# Reading the interface of a minibinder for a STAS/SEC14 domain

The starting design is a helical minibinder of 68 residues, set against a STAS/SEC14 domain-containing protein from Hymenobacter.

Target: MMLRDIPTILMQYDAAAALVRAAWRRGCPLAEFVPSLTRLVAFSCRHPVRYWLMNIDQLPPMGPVEQAWIMESWFPAMAATSVQHLALVLPPDLHNHMVATAPIFNPPTAMTFELHFFPDDATAFDWLLEHDPRRRELWQEWEAELARLHRDAPDCADAYG

Starting binder: NPQEEILFYVLKNSDDKELIKEAIFEASKGVINKTAIYYFEYLLREYFSDEETDEMVEELLEEFEKRN

Here is the predicted structure of the unmutated complex.
């Protein structure tokens, strides 16, 4: 199911696969990062989620505020979810590699999930759903939503961009 | 940490896969969790074959387990 509650994030949830798949939308402002991810984590606490995929390829360069929030709030909050495997799709930008990986080198809490890193959604999706019979259907649902957004809403609204 | 900073300096300034490998193996000596090794795997796969990367990652994990 494609969810549209968080306008800065393209979001898919499937209860049978226990999957959340999220991608930061192109042109959405950094100021919305903390509020948006807070809502995404809250969703992940209220629903059965085993697999969590986050693509930050389109995320603007993060600053000290975002880094502190990741260390102090996001990482502990993910421990309260049922997430077992987390796939992070990294941008080509080395600055956001440094910000995203800082918790790994100095973790604020014990890791409750297995975290791996990928260059694209396809490799991340394969790692999470290798043996899931819904894999192709879920991939096609996401691709259809991307096509719809390219036609109807290619960029974040001005309030977000 | 100094080893992480050196690795990112090398990544920013070089495409030399042997230098990057050396920087990764040096950074791995200070690692306190396996997740950092999975990040090093991601970096290595850009420069080395899957077979070469799998062998290096196995070595990194073995050395990690010895220390921890």
């Amino acid at each position: 199911m494609m969810l549209r509650d968080i306008p800065t994030i393209l979001m898919q949830y499937d209860a049978a696969a226990a999957l959340v798949r999220a991608a930061w939308r192109r042109g959405c402002p950094l100021a919305e990062f903390v509020p948006s991810l807070t809502r995404l984590v809250a969703f992940s606490c209220r629903h059965p989620v085993r697999y969590w995929l986050m693509n930050i390829d389109q995320l603007p360069p993060m600053g000290p505020v975002e880094q502190a929030w990741i260390m102090e709030s996001w990482f502990p909050a993910m421990a309260a979810t049922s997430v077992q495997h987390l796939a992070l799709v990294l941008p080509p930008d080395l600055h956001n590699h440094m910000v995203a990986t800082a918790p790994i080198f100095n973790p604020p809490t014990a890791m409750t999930f297995e975290l791996h890193f990928f260059p694209d959604d396809a490799t991340a999706f394969d790692w999470l759903l290798e043996h899931d019979p819904r894999r192709r259907e879920l991939w096609q649902e996401w691709e259809a939503e991307l096509a719809r957004l390219h036609r109807d809403a290619p960029d974040c609204a001005d309030a977000y961009g | 940490n100094p080893q992480e900073e050196i690795l990112f300096y090398v990544l920013k300034n070089s495409d030399d896969k042997e230098l990057i490998k050396e920087a990764i193996f040096e950074a791995s000596k200070g690692v306190i969790n396996k997740t950092a090794i999975y990040y090093f795997e991601y970096l290595l796969r850009e420069y080395f074959s899957d077979e070469e990367t799998d062998e290096m990652v196995e070595e990194l994990l073995e050395e990690f387990e010895k220390r921890n």

The binder's first helix lies against a target helix bearing Leu94, Met98 and Phe105. Its third helix meets that same helix and the strand from Glu114 to Phe118. Here, every residue numbered above 68 belongs to the target.

All structures and binding outcomes are computed predictions, with nothing measured in an assay. Each design is made from, and compared with, the best so far, called the template.

## The third helix and its neighbors

Problem: The binder's Phe8 rests on the target's Met98, while Tyr39 touches Leu90, Thr101 and Phe117 and hydrogen-bonds to His97. If phenylalanine 8 were changed to isoleucine and tyrosine 39 to valine, would binding suffer?

Solution: Yes, predicted binding suffers badly, and no reliable pose emerges. Two rings give way to smaller branched side chains that probably leave gaps, though either mutation could be responsible.

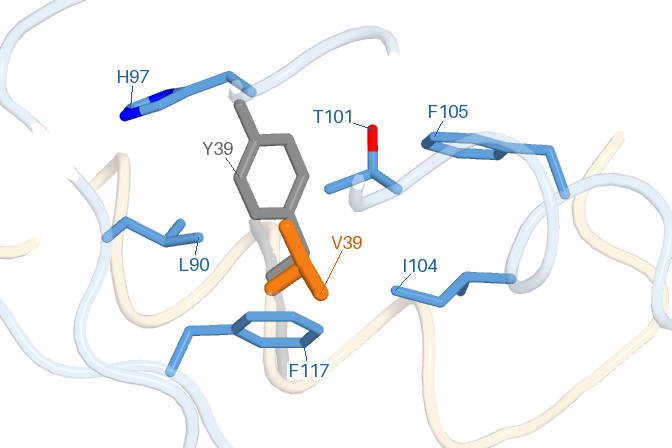
Tyrosine 39 to valine, overlaid on the template's pose near Leu90, His97 and Phe117, with the old side chain gray, the new one orange and target residues blue. In every panel, a dashed line is a polar contact in that particular model; the description keeps to bonds found in a majority of the models.

Problem: Asn1 only grazes the target's Phe105 and Asn106. Asparagine 1 to glutamine, with tyrosine 39 to arginine at the His97 contact: good idea or bad idea?

Solution: Bad idea; predicted binding drops sharply and the placement is uncertain. Putting a charge in largely nonpolar surroundings is the likelier cause, but it is not tested alone.

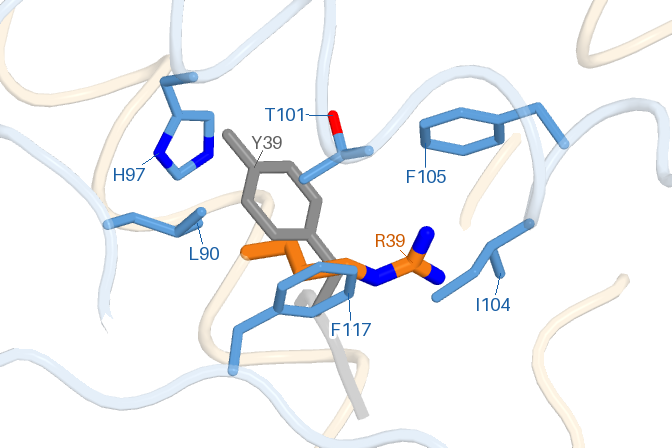
Tyrosine 39 to arginine, near the target's His97, Thr101 and Phe117.

Problem: Tyr42 nestles among the target's Leu90, His97, Phe117, Phe118 and Pro119. Would you expect tyrosine 42 to tryptophan to loosen the binder's hold?

Solution: Yes, the predicted hold loosens greatly, leaving no trustworthy pose. The larger double ring may not fit a site that accommodates a single one.

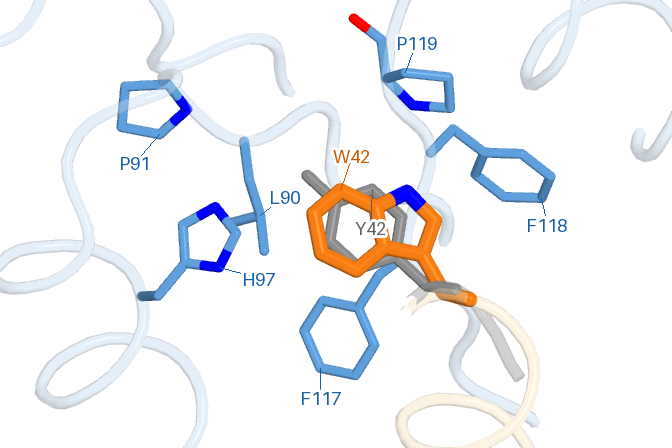
Tyrosine 42 to tryptophan, near the target's Leu90, Phe117 and Pro119.

Problem: If tyrosine 42 were changed to arginine in that same pocket, would binding suffer?

Solution: Yes, severely in the prediction, again without a dependable pose. A flexible, charged chain probably cannot replace a flat ring against these mostly hydrophobic residues.

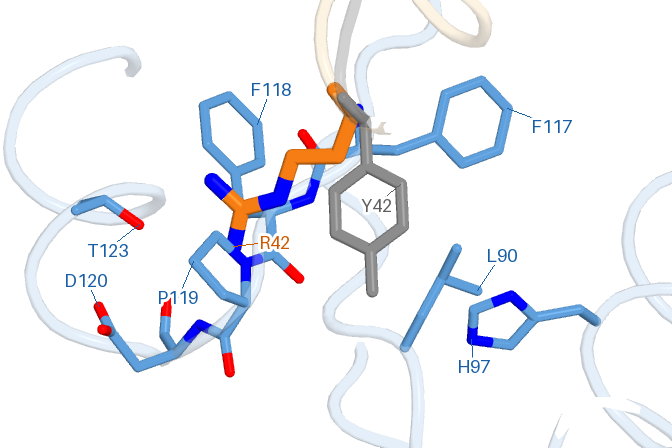
Tyrosine 42 to arginine, overlaid on the template's pose near the target's Leu90, Phe117 and Pro119.

Problem: Tyr38 lies against His116 on the target's strand. Tyrosine 38 to leucine: good idea or bad idea?

Solution: Bad idea; computed binding drops. Leucine still reaches His116, but plausibly makes a poorer partner for the histidine ring than tyrosine does.

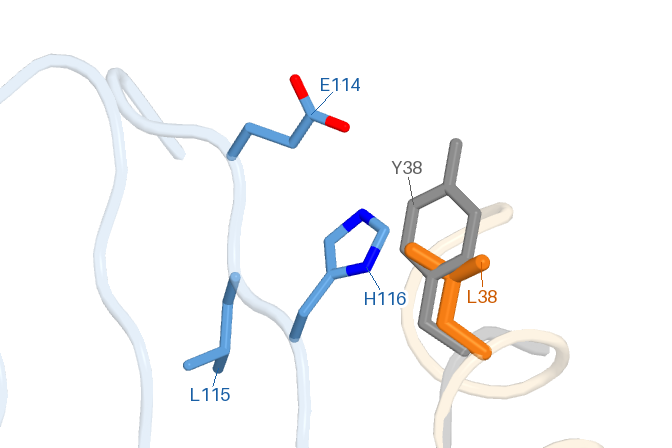
Tyrosine 38 to leucine, beside the target's Glu114 and His116.

Problem: Would you expect asparagine 1 to leucine, at the fringe near Phe105, and tyrosine 38 to arginine, against His116, to loosen the hold?

Solution: Yes, the modelled hold is far looser. Leu1 makes no lasting contact, while Arg38 forms a salt bridge with the target's Glu114 and a hydrogen bond to His116. These attractive contacts do not explain the decline, and neither mutation is isolated.

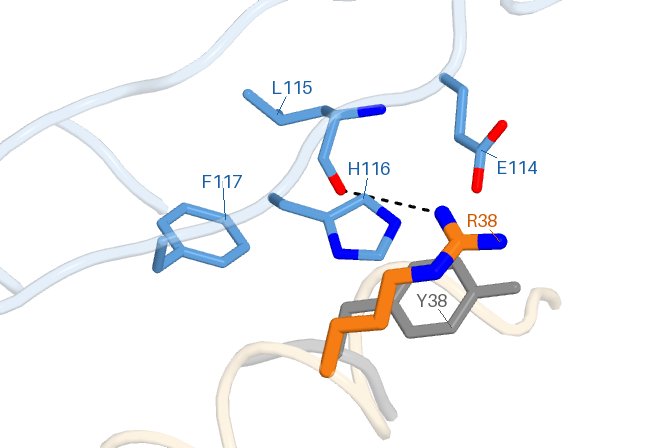
Tyrosine 38 to arginine, beside the target's Glu114 and His116.

## The target's helix face and strand edge

Problem: Phe8 touches the target's Met98, and Thr35 sits against Ile104, Met111, Leu115 and Phe117. If phenylalanine 8 were changed to tyrosine and threonine 35 to asparagine, would binding suffer?

Solution: No, predicted binding improves, and this design becomes the template. Tyr8 keeps Met98, reaches Phe105 and hydrogen-bonds to Thr101 and the backbone of Ala102. Asn35 touches Met111, Glu114 and Leu115 and hydrogen-bonds to the backbone of Phe113 and Leu115; an amide suits a strand edge because it both donates and accepts. The new bonds likely outweigh contacts lost by the binder's Leu11 and Ile32, though the credit cannot be divided between the mutations.

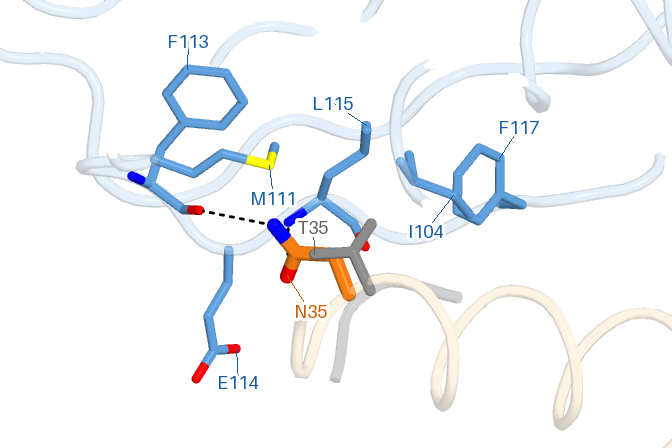
Threonine 35 to asparagine, near the target's Met111, Phe113 and Leu115.

Problem: Tyr8 bonds to the target's helix and Asn35 to the strand edge. Tyrosine 8 to serine, with asparagine 35 to aspartate: good idea or bad idea?

Solution: Bad idea; predicted binding falls steeply, with no convincing pose. Serine is probably too short to stand in for tyrosine, and aspartate cannot donate a hydrogen bond to a backbone carbonyl. Either could matter.

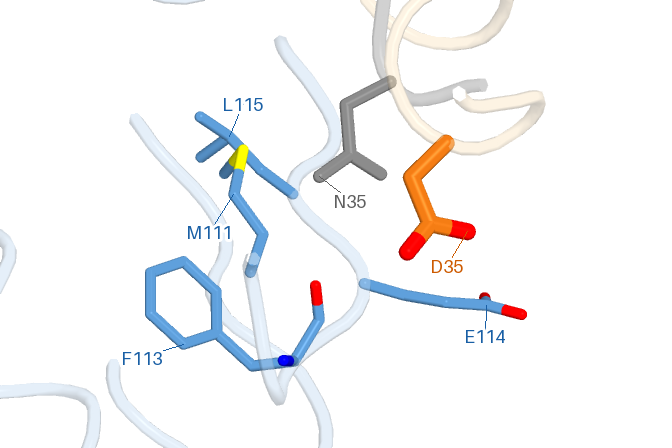
Asparagine 35 to aspartate, overlaid on the template's pose near the target's Phe113, Glu114 and Leu115.

Problem: Lys12, on the first helix, leans on the target's Leu94. Would you expect lysine 12 to glutamate to loosen the hold?

Solution: Yes, it loosens in the model. Glu12 still touches Leu94, but Tyr8 loses its bond to Ala102, and the packing of Ala36 on Ile104 and Tyr39 on His97 lapses. Leu11 and Asn35 pick up contacts, so the binder may settle a little differently.

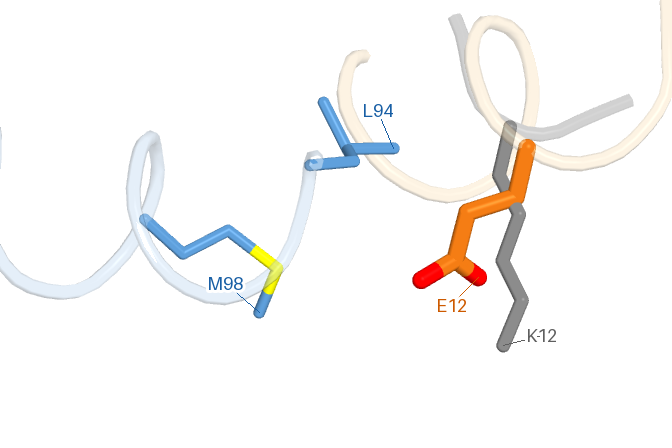
Lysine 12 to glutamate, near the target's Leu94 and Met98.

Problem: Glu4, early in the first helix, lies on the target's Phe105. If glutamate 4 were changed to valine, would binding suffer?

Solution: No, binding is predicted to improve, and Val4 joins Tyr8 and Asn35 in the template. The partner remains Phe105, whose nonpolar ring presumably suits a small hydrophobic neighbor better than a carboxylate that must shed water.

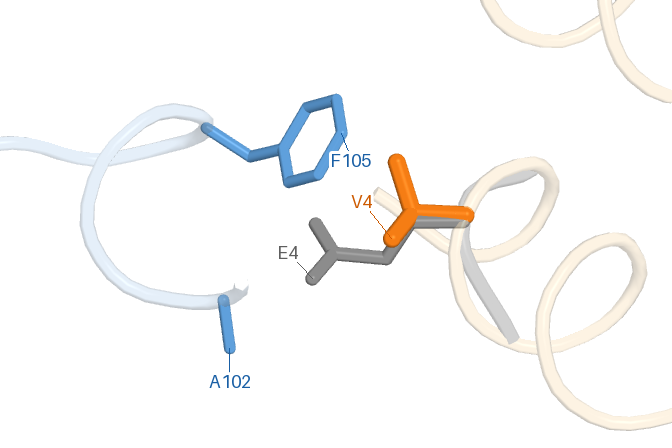
Glutamate 4 to valine, near the target's Ala102 and Phe105.

## Around Leu94, His97 and the rim

Problem: Lys12 touches the target's Leu94, and Tyr42 occupies the pocket between Leu90 and Pro119. Lysine 12 to tyrosine, with tyrosine 42 to valine: good idea or bad idea?

Solution: Bad idea; computed binding drops a long way. Tyr12 keeps Leu94 and adds a hydrogen bond to His97, but Val42 only brushes Leu90 and Phe117. Tyr8, Asn33 and Asn35 each lose a bond to the target's backbone. The underfilled pocket probably contributes.

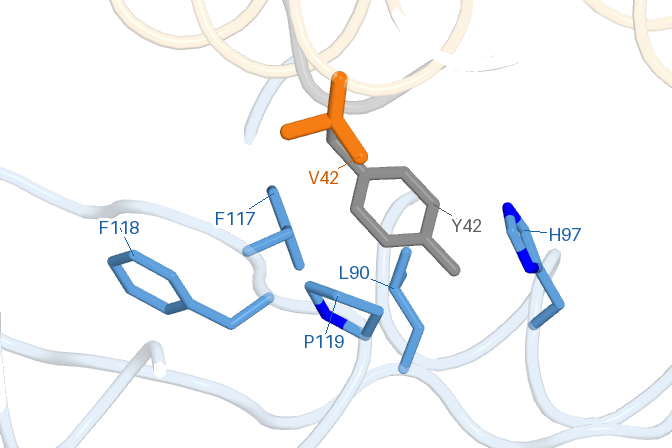
Tyrosine 42 to valine, among the target's Leu90, His97, Phe117 and Pro119.

Problem: Glu46, on the third helix, has no consistent contact with the target. Would you expect glutamate 46 to glutamine to loosen the hold?

Solution: Yes, the predicted hold loosens. Gln46 makes no stable contact either. Leu11 regains Leu94, while the Tyr8 bond to Ala102 and the Tyr39 packing on His97 disappear. Nothing at position 46 explains this directly.

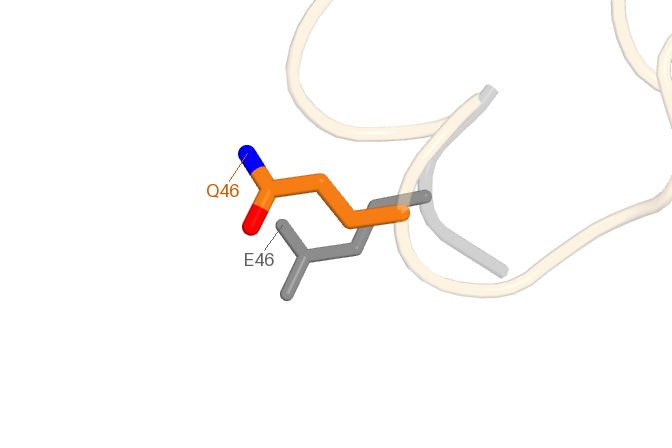
Glutamate 46 to glutamine, with no target residue close enough to draw.

Problem: With Val4 in the template, Lys12 still rests on Leu94. If lysine 12 were changed to glutamate now, would binding suffer?

Solution: Yes, and this time the predicted loss is large. Glu12 retains Leu94, but Tyr8 again loses its Ala102 bond and Tyr39 its packing on His97. Lysine's long hydrocarbon stem or its positive charge may matter; the contacts do not say which.

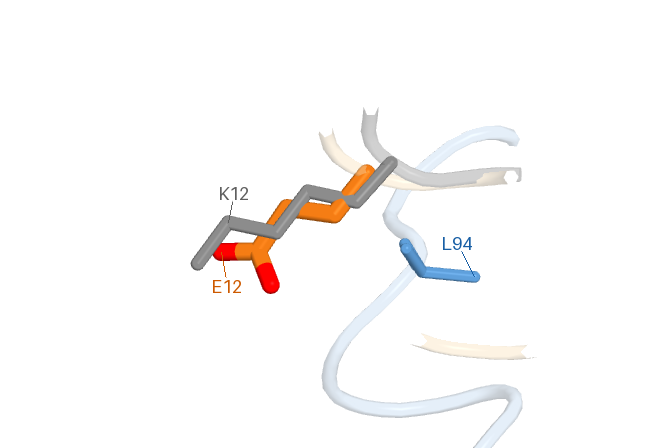
Lysine 12 to glutamate, beside the target's Leu94.

Problem: Tyr42 still touches the target's Leu90, His97, Phe117, Phe118 and Pro119. Tyrosine 42 to tryptophan on this template: good idea or bad idea?

Solution: Bad idea; modelled binding plunges. Trp42 keeps only His97 and Phe117, and the template's hydrogen bond from Tyr38 to Glu114 is lost. The bulkier ring apparently cannot seat itself as tyrosine does.

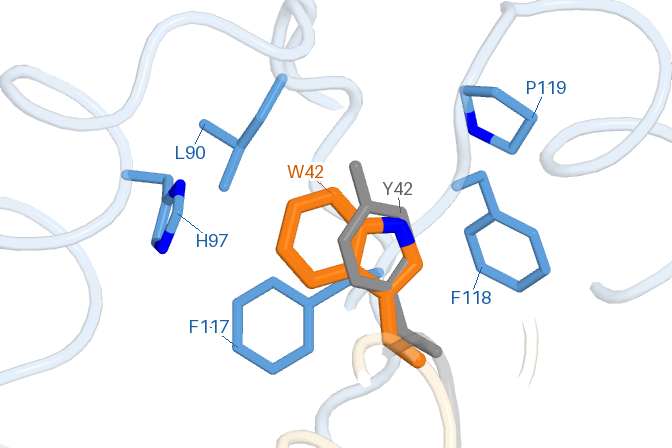
Tyrosine 42 to tryptophan, among the target's Leu90, His97, Phe117 and Pro119.

Problem: Val4 meets the target's Phe105, and Lys12 meets Leu94. Would you expect valine 4 to histidine and lysine 12 to tyrosine to loosen the hold?

Solution: Yes, considerably, according to the prediction. Both keep their partners, but Tyr8 loses its Ala102 bond and Tyr39 its His97 bond, while Tyr42 gains one to His97. Two bulky rings may shift the first helix, and histidine brings polarity back beside Phe105.

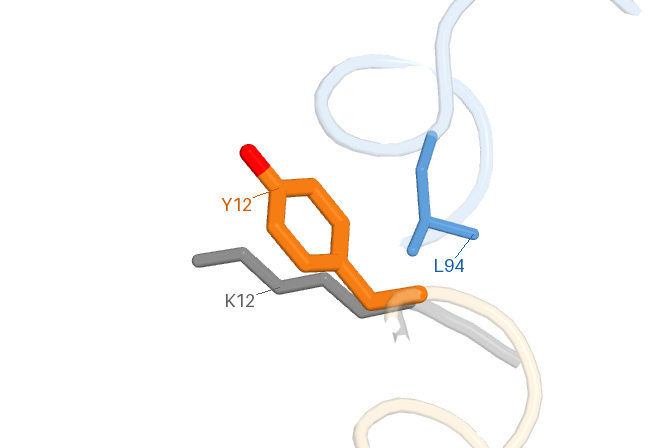
Lysine 12 to tyrosine, beside the target's Leu94.

Problem: Ile32, in a binder loop, skims the target's Phe105 and Pro107, while Glu46 stays clear. If isoleucine 32 were changed to threonine and glutamate 46 to glutamine, would binding suffer?

Solution: Yes, predicted binding suffers. Neither new residue keeps in touch with the target. The changes elsewhere match those from Gln46 alone, so Thr32 cannot be assigned a cost of its own.

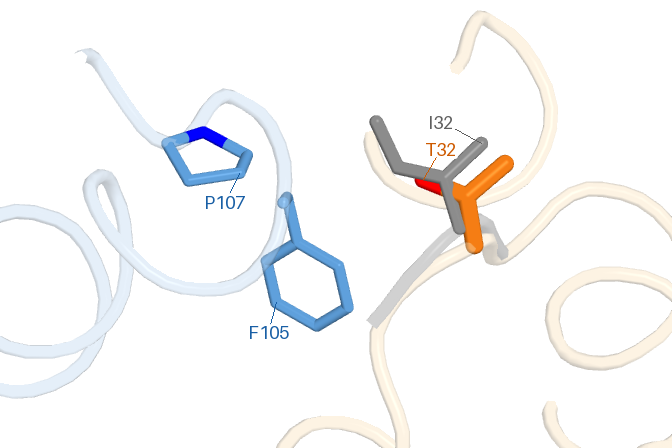
Isoleucine 32 to threonine, near the target's Phe105 and Pro107.

Problem: Lysine 12 to tyrosine by itself, at the Leu94 contact: good idea or bad idea?

Solution: Bad idea; computed binding drops. Tyr12 touches Leu94, but Tyr8 loses its Ala102 bond, as with every replacement of Lys12. The decline is milder than in the paired designs, suggesting that Val42 and His4 each add a penalty.

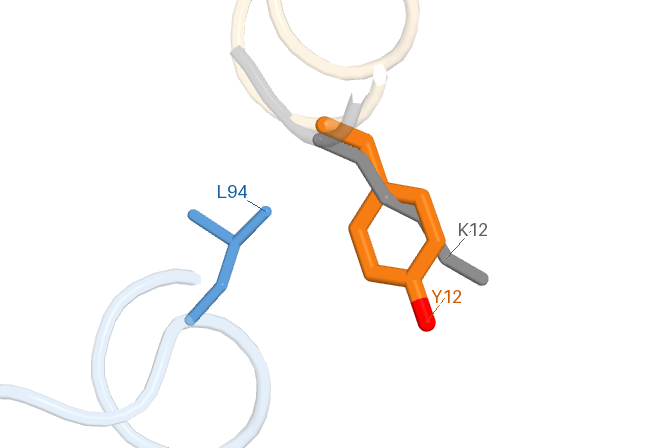
Lysine 12 to tyrosine alone, beside the target's Leu94.

## Contacts with Thr101, the strand and Phe105

Problem: Tyr8 hydrogen-bonds to the target's Thr101 and Ala102, and Asn35 to Phe113 and Leu115. Would you expect tyrosine 8 to phenylalanine and asparagine 35 to tryptophan to loosen the hold?

Solution: Yes, the predicted hold is much looser. Phe8 touches Leu94 and Met98 but has no hydroxyl for bonding. Trp35 spreads across Phe75, Ile104, Met111, Phe113 and Leu115, keeping only the Phe113 backbone bond, and Tyr38 loses Glu114. The added hydrophobic contact seemingly cannot repay the lost hydrogen bonds.

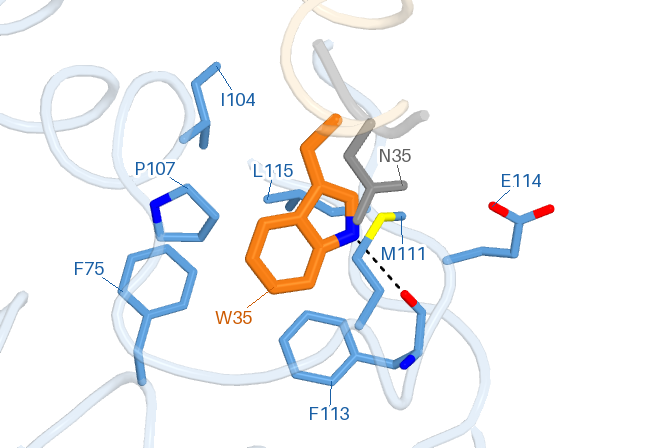
Asparagine 35 to tryptophan, among the target's Phe75, Ile104, Phe113 and Leu115.

Problem: Tyr38 touches the target's His116 and hydrogen-bonds to Glu114, while Phe40 lies against Phe105. If tyrosine 38 were changed to phenylalanine and phenylalanine 40 to serine, would binding suffer?

Solution: Yes, predicted binding suffers heavily, and the pose becomes unreliable. One mutation removes a bonding hydroxyl and the other a ring that covers Phe105. Either loss could account for it.

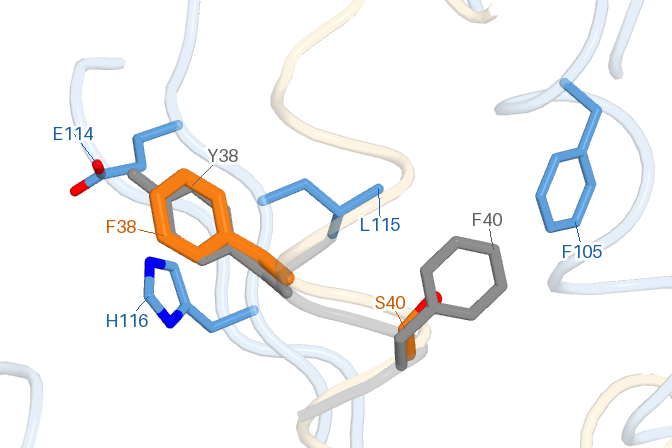
Tyrosine 38 to phenylalanine and phenylalanine 40 to serine, overlaid on the template's pose near the target's Phe105, Glu114 and His116.

## What this target wants from a binder

The best design carries glutamate 4 to valine, phenylalanine 8 to tyrosine and threonine 35 to asparagine. It is predicted to bind far better than the start, with a confidently modelled interface.

Final binder: NPQVEILYYVLKNSDDKELIKEAIFEASKGVINKNAIYYFEYLLREYFSDEETDEMVEELLEEFEKRN

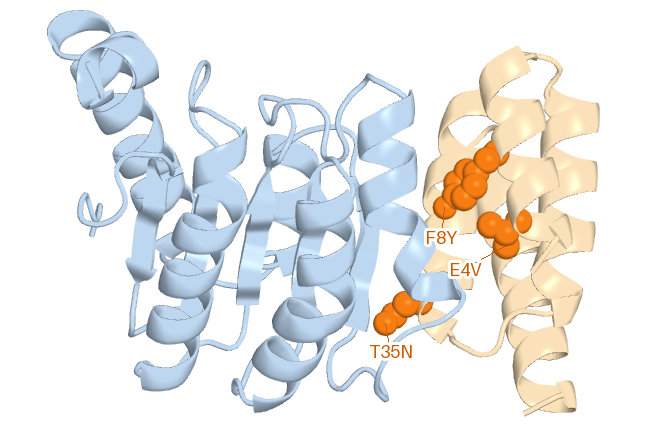
The final complex, with the target pale blue, the binder pale orange and the side chains that differ from the start as orange spheres.

The predictions favor three tyrosines on the binder's third helix. Tyr42 fits the pocket formed by the target's Leu90, His97 and Phe117 through Pro119, where larger, smaller and charged replacements all fare poorly. Tyr39 spans the target's helix and strand and bonds to His97, although it is only ever changed alongside another residue. Tyr38 meets His116 and Glu114.

Around them, the predictions favor nonpolar cover for the target's Phe105, supplied by Val4, Val31, Ala36 and Phe40. They also favor hydrogen bonds to the target's backbone: Asn33 to Ile104, and the jointly introduced Tyr8 to Ala102 and Asn35 to the strand edge. Lysine is preferred at position 12, and glutamate at 46 for reasons the contacts leave unclear.

The models argue against shrinking the interface rings, placing charge in the hydrophobic center, putting a polar side chain at position 4, or trading backbone hydrogen bonds for bulk.